# A two-helix minibinder on a DUF2383 domain-containing protein

The surface covered by this 73-residue binder is a helical, largely nonpolar stretch of its target, a DUF2383 domain-containing protein from Bacillota. Every structure and every shift in binding here comes from computation, not from measurement.

Target sequence: MDKQTVTLLKECNAGCKMAINSMERLSDFLMNGELEQTLTTYKEQHKKLEEESEKLLTELGESGQQPDKIAAAFSLITTEVKLMVKDDSTQIAKLLMNGCNMGIQSISECMNKCPDASHGSISLAKKLVKCEEKLMEDMKKYL

Starting binder: SRLRRIRQLMTALRRFEEIFEDLSEEYEDKARRVDEDDEEDREEYEDKAEAYAGYRLEAIDYTELLEELEAEQ

Predicted starting complex, target first:
Amino acid sequence: MDKQTVTLLKECNAGCKMAINSMERLSDFLMNGELEQTLTTYKEQHKKLEEESEKLLTELGESGQQPDKIAAAFSLITTEVKLMVKDDSTQIAKLLMNGCNMGIQSISECMNKCPDASHGSISLAKKLVKCEEKLMEDMKKYL
Amino acid sequence: SRLRRIRQLMTALRRFEEIFEDLSEEYEDKARRVDEDDEEDREEYEDKAEAYAGYRLEAIDYTELLEELEAEQ
């Protein structure tokens, strides 16, 4: 019970941190105010979900996963290279949609492996998946 | 300057290639040292080694992409 709950919460927490880092990196390349405002909104939503997952983990005597700073720095470099090839809102939207898809798959896969996780952890995971789905939908108009 | 930035990014990617090679080897060593009864720990270390090996290949691929962009300048 608690093992599955902790596993799911850690996956959600890491997913939020990765999404926040990705959106912060892409913000330096935004030339579209509507897109920038949208990303700011979704970044804040992910921050709230990250905080909620951290709170629930702390109540179980756990903590969220430490970010891999080396992988994060590498991701910054590779994102800049991709945008050097094609630097427009369409490329940014594609990068975000790919990230959303990866997040939806990862969290959903984890939920399927953790059917006995607490109701609260499953509810949080579903909120995160819905957040990714909405972000992916909102990006379609920039394609 | 775009050419200067391309060269800076290539330098950074080559450093990451070395870092990820070292990290991949580090986790391979950890996987070998884990108690044979701790298969979950061994699998975790093997997964990390594989992830860093993948990042190393990405760094190589992006360096090659930048070399093509440099040649177009």

The stretch runs from the target's I70 and F74, past I77 and V81, to M84 and V85, with charged E80 and K82 alongside. Each candidate is built on the running best, initially the starting binder, and compared with it. Mutations always refer to the binder.

## The F74 patch and the margins

Should F16M/Y55R/L66V go into affinity maturation?

Prediction: Optional; binding seems unaffected. Binder M16 keeps the target's I70 and F74, trading A73 for I77. R55 holds target F74 but lets go of A71, and V66 still meets target V81. Much of the nonpolar coverage survives, which may explain the tie. The starting binder stays.

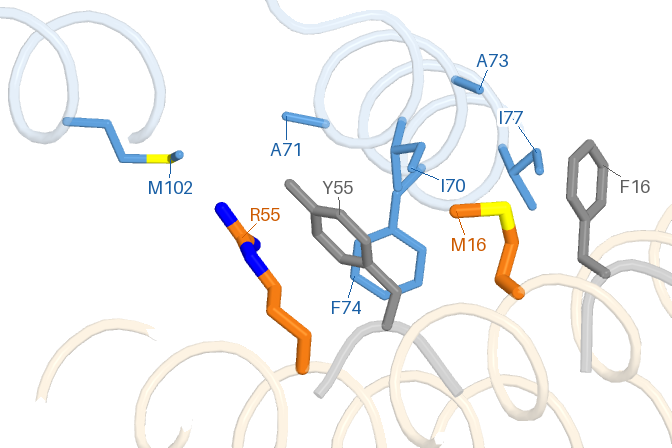
F16M and Y55R near target I70, A71, F74 and I77, with old side chains gray, new ones orange and target residues blue. Here and below, any dashes link polar atoms that lie close in one sampled model; some don't hold up in repeat predictions, and the text doesn't count them.

Should we prioritize E44Y when choosing binders to make?

Prediction: No particular reason; binding is unchanged. Neither glutamate nor tyrosine at this second-helix position touches the target steadily. A salt bridge appears between binder K48 and target D68, without evident benefit, and the mutation is set aside.

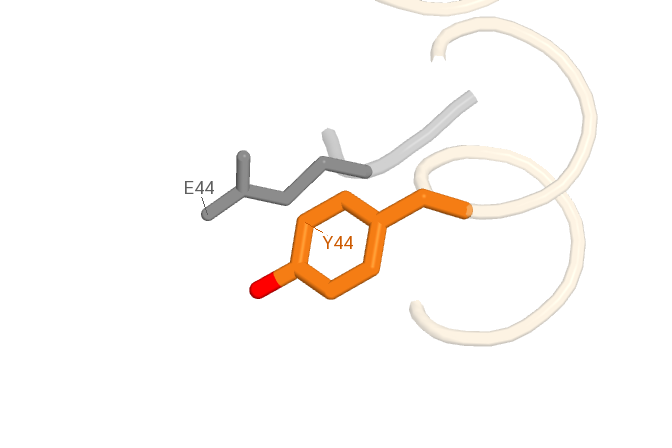
E44Y, with no target residue close enough to draw.

Does I6W/I19S/L69W weaken the interaction?

Prediction: No, it is essentially unaffected. Both tryptophans lie against target M84, and W69 also covers V85, which leucine only grazed. The small, polar S19 nearly loses target I70, and binder R2 loses its hydrogen bond to the M84 backbone. Gains and losses may cancel; nothing is kept.

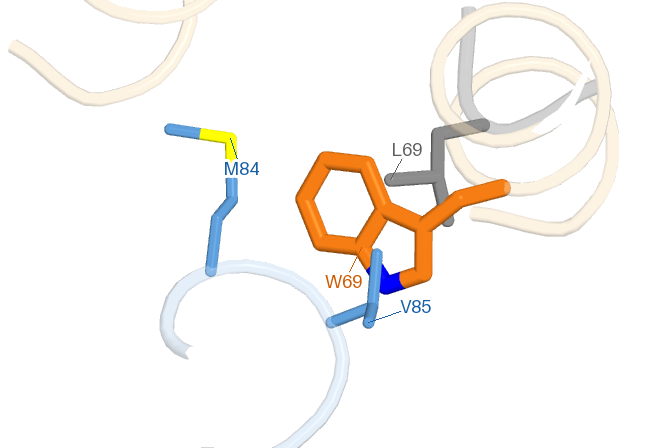
L69W beside target M84 and V85.

Is I6F/L65Y worth making?

Prediction: Probably not; binding falls. Binder F6 meets target M84 as isoleucine did, and Y65 adds target V81 to V85. Yet binder R5, L13 and I19 lose contact with target M84, F74 and I70, respectively. The bulkier rings may disturb how the helices sit, and both are dropped.

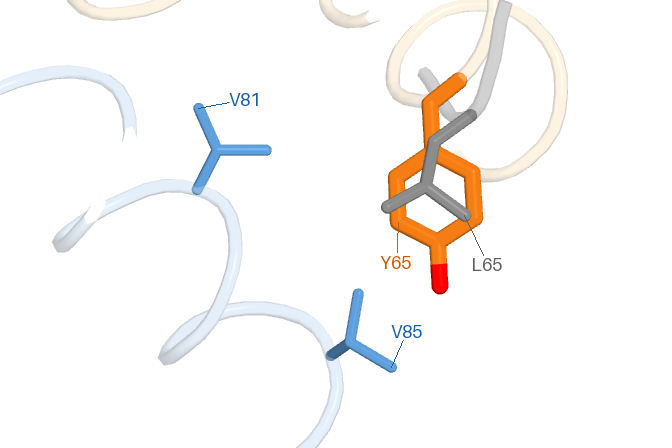
L65Y beside target V81 and V85.

## The central face, from I70 to K82

What does F20Y/E44Y/Y62L do to the strength of the complex?

Prediction: It strengthens it. Binder Y20 keeps the target's I70 and F74, Y44 only brushes target K113, and L62 covers target T78, V81 and K82 as tyrosine did. Binder E58 gains a salt bridge with K82, though a few contacts elsewhere lapse.

Perhaps the smaller leucine fits more comfortably. Since E44Y alone made little difference, the other two are likelier contributors, but they cannot be separated. All three enter the new running best.

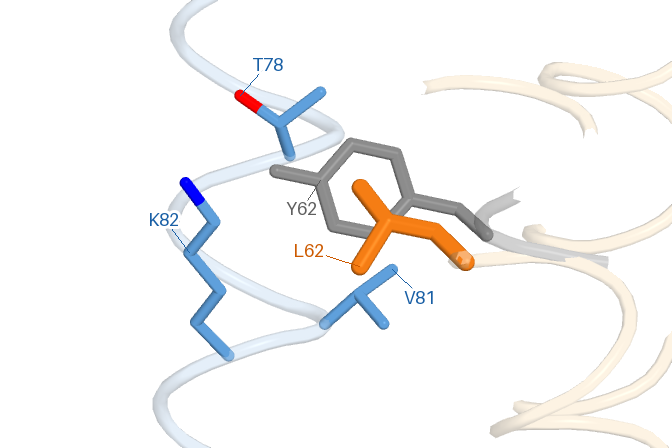
Y62L against target T78, V81 and K82.

How would binding shift with F16W/Y20F?

Prediction: It would likely weaken. Both new rings touch the same target residues as before, but binder A12 loses target I77 and binder I19 loses target I70. Tryptophan may be too bulky, or the hydroxyl of Y20 may matter. New salt bridges elsewhere do not rescue the pair, which is dropped.

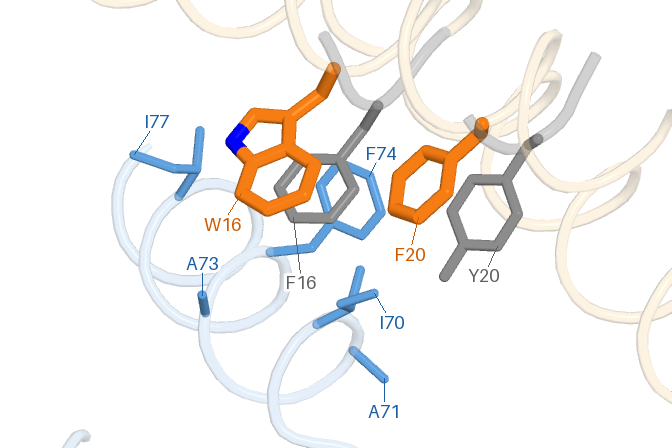
F16W and Y20F near target I70, A73, F74 and I77.

Should Y55I/L62W/L66D advance to affinity maturation?

Prediction: No; it seems to undermine binding severely. No reliable bound arrangement emerges, so the new contacts are unknown. Binder Y55 lay on target F74, and both leucines on target V81. Placing a large ring and a carboxylate by that valine could cause crowding and bury a charge. The running best stands.

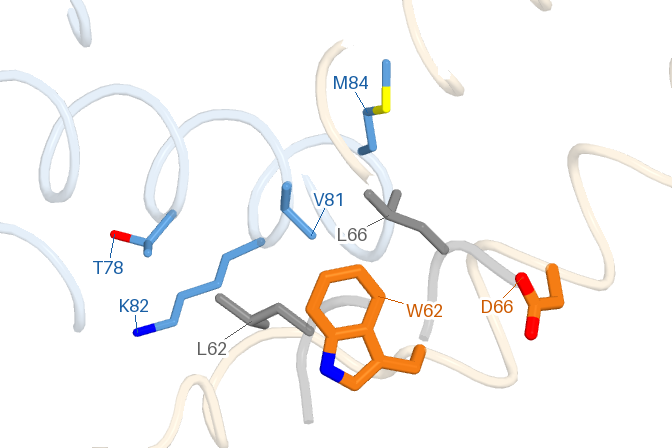
L62W and L66D, laid onto the earlier design's pose, near target T78, V81, K82 and M84.

Does E58G/L62Y deserve priority?

Prediction: No, deprioritize it; binding falls. Glycine gives up binder E58's packing on target F74 and its salt bridge to K82, and it generally destabilizes helices. Y62 touches the same target residues as leucine. Either mutation could be responsible, and neither is kept.

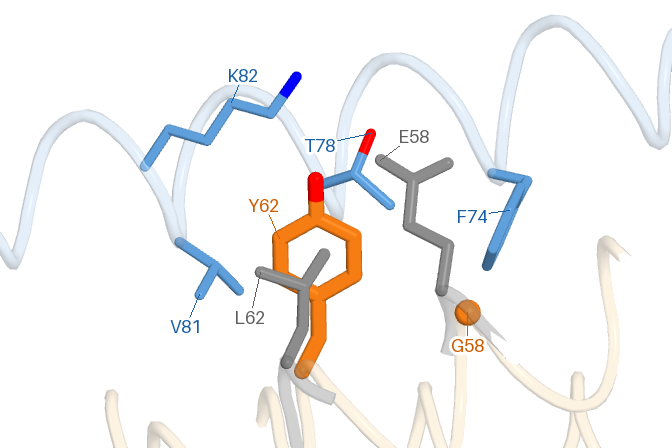
L62Y and E58G near target F74, T78, V81 and K82.

## The first helix, from F74 toward M84

Does F16G weaken the interaction?

Prediction: Yes, greatly, and the complex can no longer be modelled with confidence. Binder F16 covered the target's I70, A73 and F74. This lone mutation probably leaves a hole and loosens the helix, so phenylalanine stays.

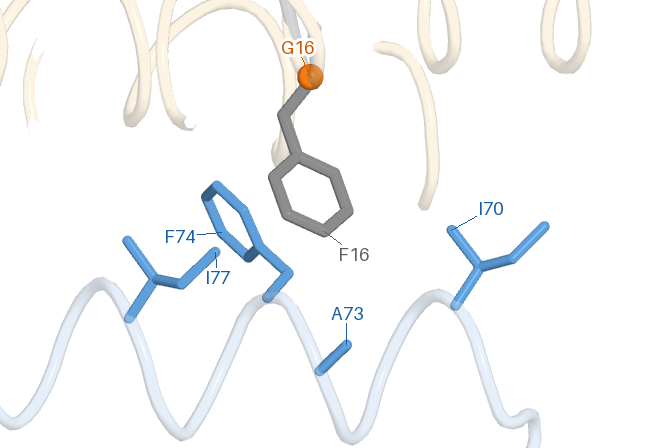
F16G near target I70, A73, F74 and I77.

Is I6A/L9K worth trying?

Prediction: Probably not; binding drops. Binder A6 hardly reaches target M84. K9 retains leucine's contacts with target I77, V81 and M84 and forms a salt bridge to E80, but binder R5 loses its own bridge there. One ion pair apparently replaces another while nonpolar packing shrinks. The pair is discarded.

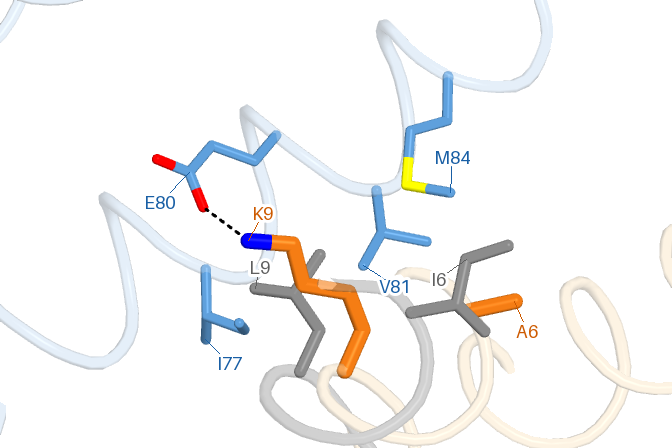
L9K and I6A near target I77, E80, V81 and M84.

What does I6L/F16M do to the complex?

Prediction: It weakens it sharply. Binder L6 still meets target M84, M16 again trades target A73 for I77, and binder L9 loses I77. These modest changes do not explain so large a fall. F16M was tolerated earlier in other company, so it cannot simply be blamed. Neither is retained.

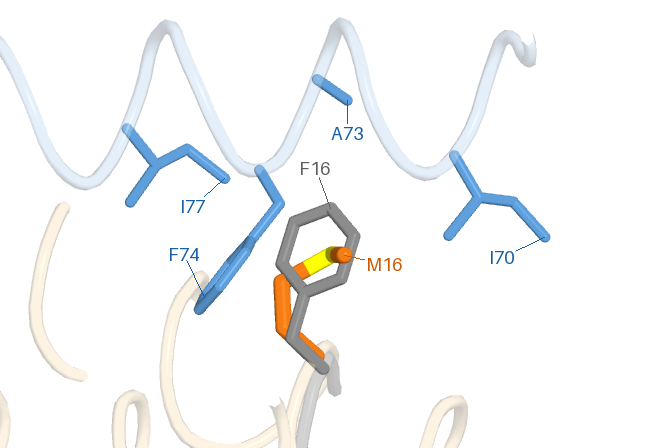
F16M near target I70, A73, F74 and I77.

How would binding shift if the binder took on F16I?

Prediction: It would probably strengthen. Isoleucine keeps only target F74, giving up I70 and A73, but binder L13 and L62 now reach F74 too, and binder L65 reaches target V81. A compact, branched side chain may let its neighbours settle closer. The gain comes despite losing the bridge from binder E58 to target K82, and F16I joins the running best.

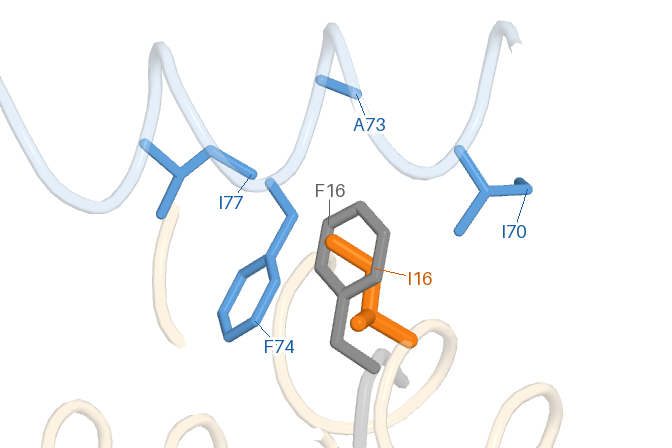
F16I near target I70, A73, F74 and I77.

## The M84 end and the nonpolar stripe

Should R2L/L69V go into affinity maturation?

Prediction: Optional; binding appears unaffected. Binder L2 settles on target M84, which arginine only skimmed, while the shorter V69 leaves M84 and just grazes V85. One end of the binder may replace what the other loses. The running best is unchanged.

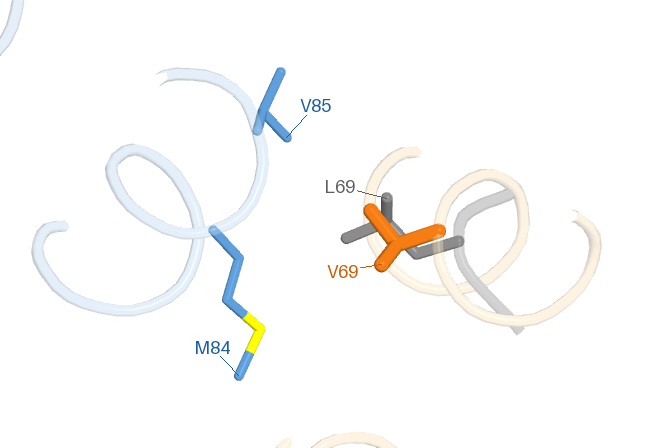
L69V near target M84 and V85.

Should we prioritize L13E/Y55F/L66T?

Prediction: No; binding falls steeply, with no dependable model of the complex. Binder L13 sat on the target's F74 and I77, an unwelcoming place for a charge. Threonine makes the contact with target V81 more polar, whereas Y55 scarcely touched target F74. Glutamate is the leading suspect, though untested alone, and the set is dropped.

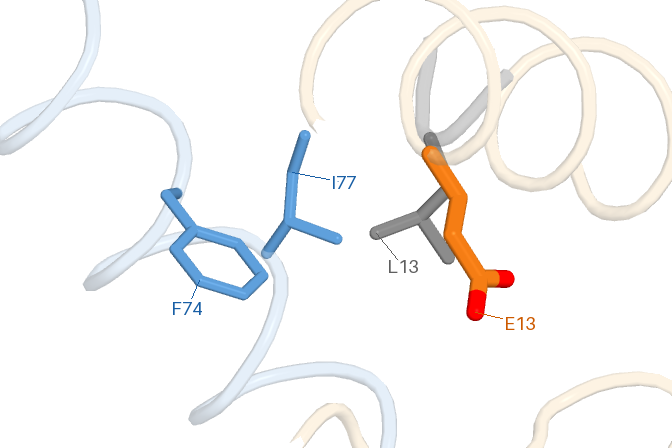
L13E, laid onto the earlier design's pose, near target F74 and I77.

Does R5Y/Y55F weaken the interaction?

Prediction: No, it tightens. Binder Y5 replaces arginine's salt bridge to target E80 with a hydrogen bond and still lies on M84, although binder L9 loses both residues. F55, like tyrosine, only grazes target F74. A ring may suit methionine while its hydroxyl satisfies glutamate, but neither mutation is isolated. Both join the running best.

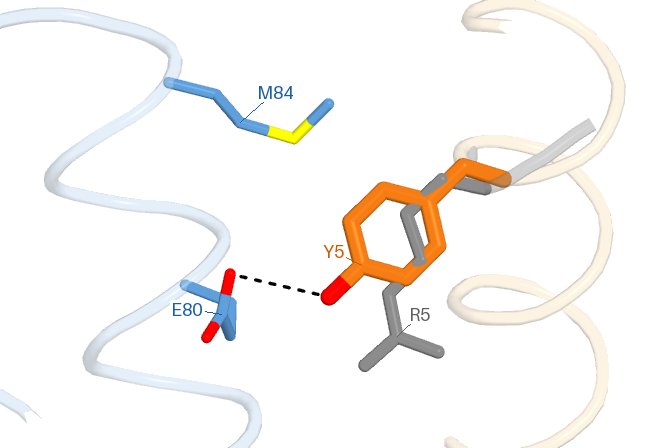
R5Y beside target E80 and M84.

Is L9R/A12I/Y20M worth making?

Prediction: Probably not; binding drops heavily, and no trustworthy pose is found. Arginine brings charge to where binder L9 met target I77, isoleucine adds bulk nearby, and methionine removes the ring from target I70 and F74. Any of these could hurt, and none is kept.

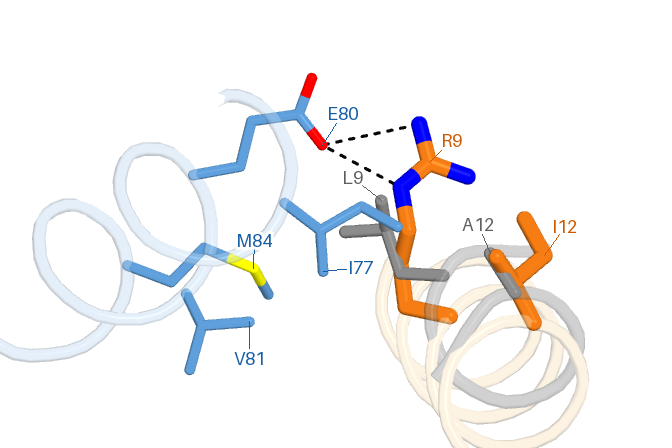
L9R and A12I near target I77, E80, V81 and M84.

What does T63L do to the strength of the complex?

Prediction: Nothing notable. Neither side chain makes lasting contact with the target, so the added hydrophobicity presumably has no partner. Binder L9 picks up target M84 and binder I16 picks up target A73, to no clear advantage. Threonine stays.

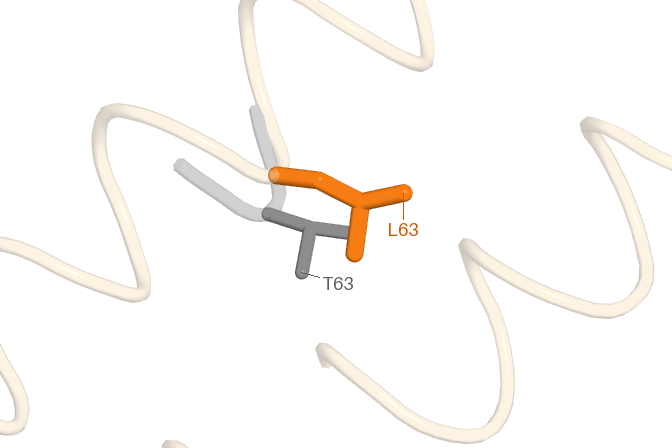
T63L, with no target residue near enough to draw.

How would binding shift with R2N/Y5F/L62Y?

Prediction: It would likely weaken drastically, and the binder cannot be placed with confidence. Binder R2 was marginal to target M84, but F5 lacks the hydroxyl that bonded to target E80, and Y62 enlarges a side chain set among target F74, T78, V81 and K82. The last two are plausible causes. The running best stands.

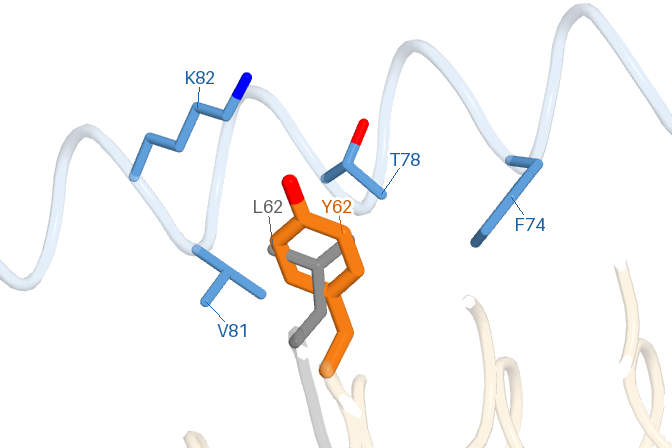
L62Y near target F74, T78, V81 and K82.

## The whole interface

The overall best carries R5Y/F16I/F20Y/E44Y/Y55F/Y62L. It is predicted to bind far better than the starting binder, with a confidently modelled interface.

Final binder: SRLRYIRQLMTALRRIEEIYEDLSEEYEDKARRVDEDDEEDREYYEDKAEAYAGFRLEAIDLTELLEELEAEQ

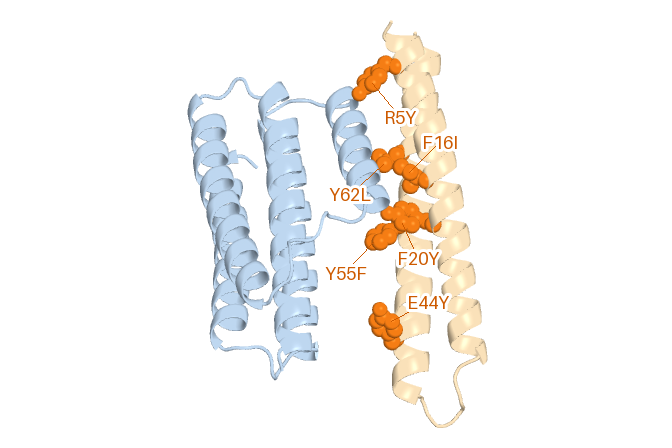
The final complex, with the target pale blue, the binder pale orange and side chains that differ from the start as orange spheres.

What does this target want? The predictions favor continuous nonpolar coverage with side chains of the right size. Target F74 is the hub, met by binder L13, I16, Y20, E58, A59 and L62. Binder I19 and Y20 cover target I70, L9 and L13 cover I77, L62, L65 and L66 cover V81, and Y5, I6 and L69 cover M84.

The clearest preference is at binder position 16, where isoleucine beats phenylalanine and glycine does far worse. Evidence from combined mutations favors leucine over aromatic rings at 62, tyrosine at 20, and tyrosine at 5, where it can hydrogen-bond to target E80.

The predictions argue against glycine at binder positions 16 and 58 and against charge at 9, 13 and 66, though only F16G is tested alone. Mutations at outlying positions 44 and 63 offer little by themselves, and an extra salt bridge is no assurance of tighter predicted binding.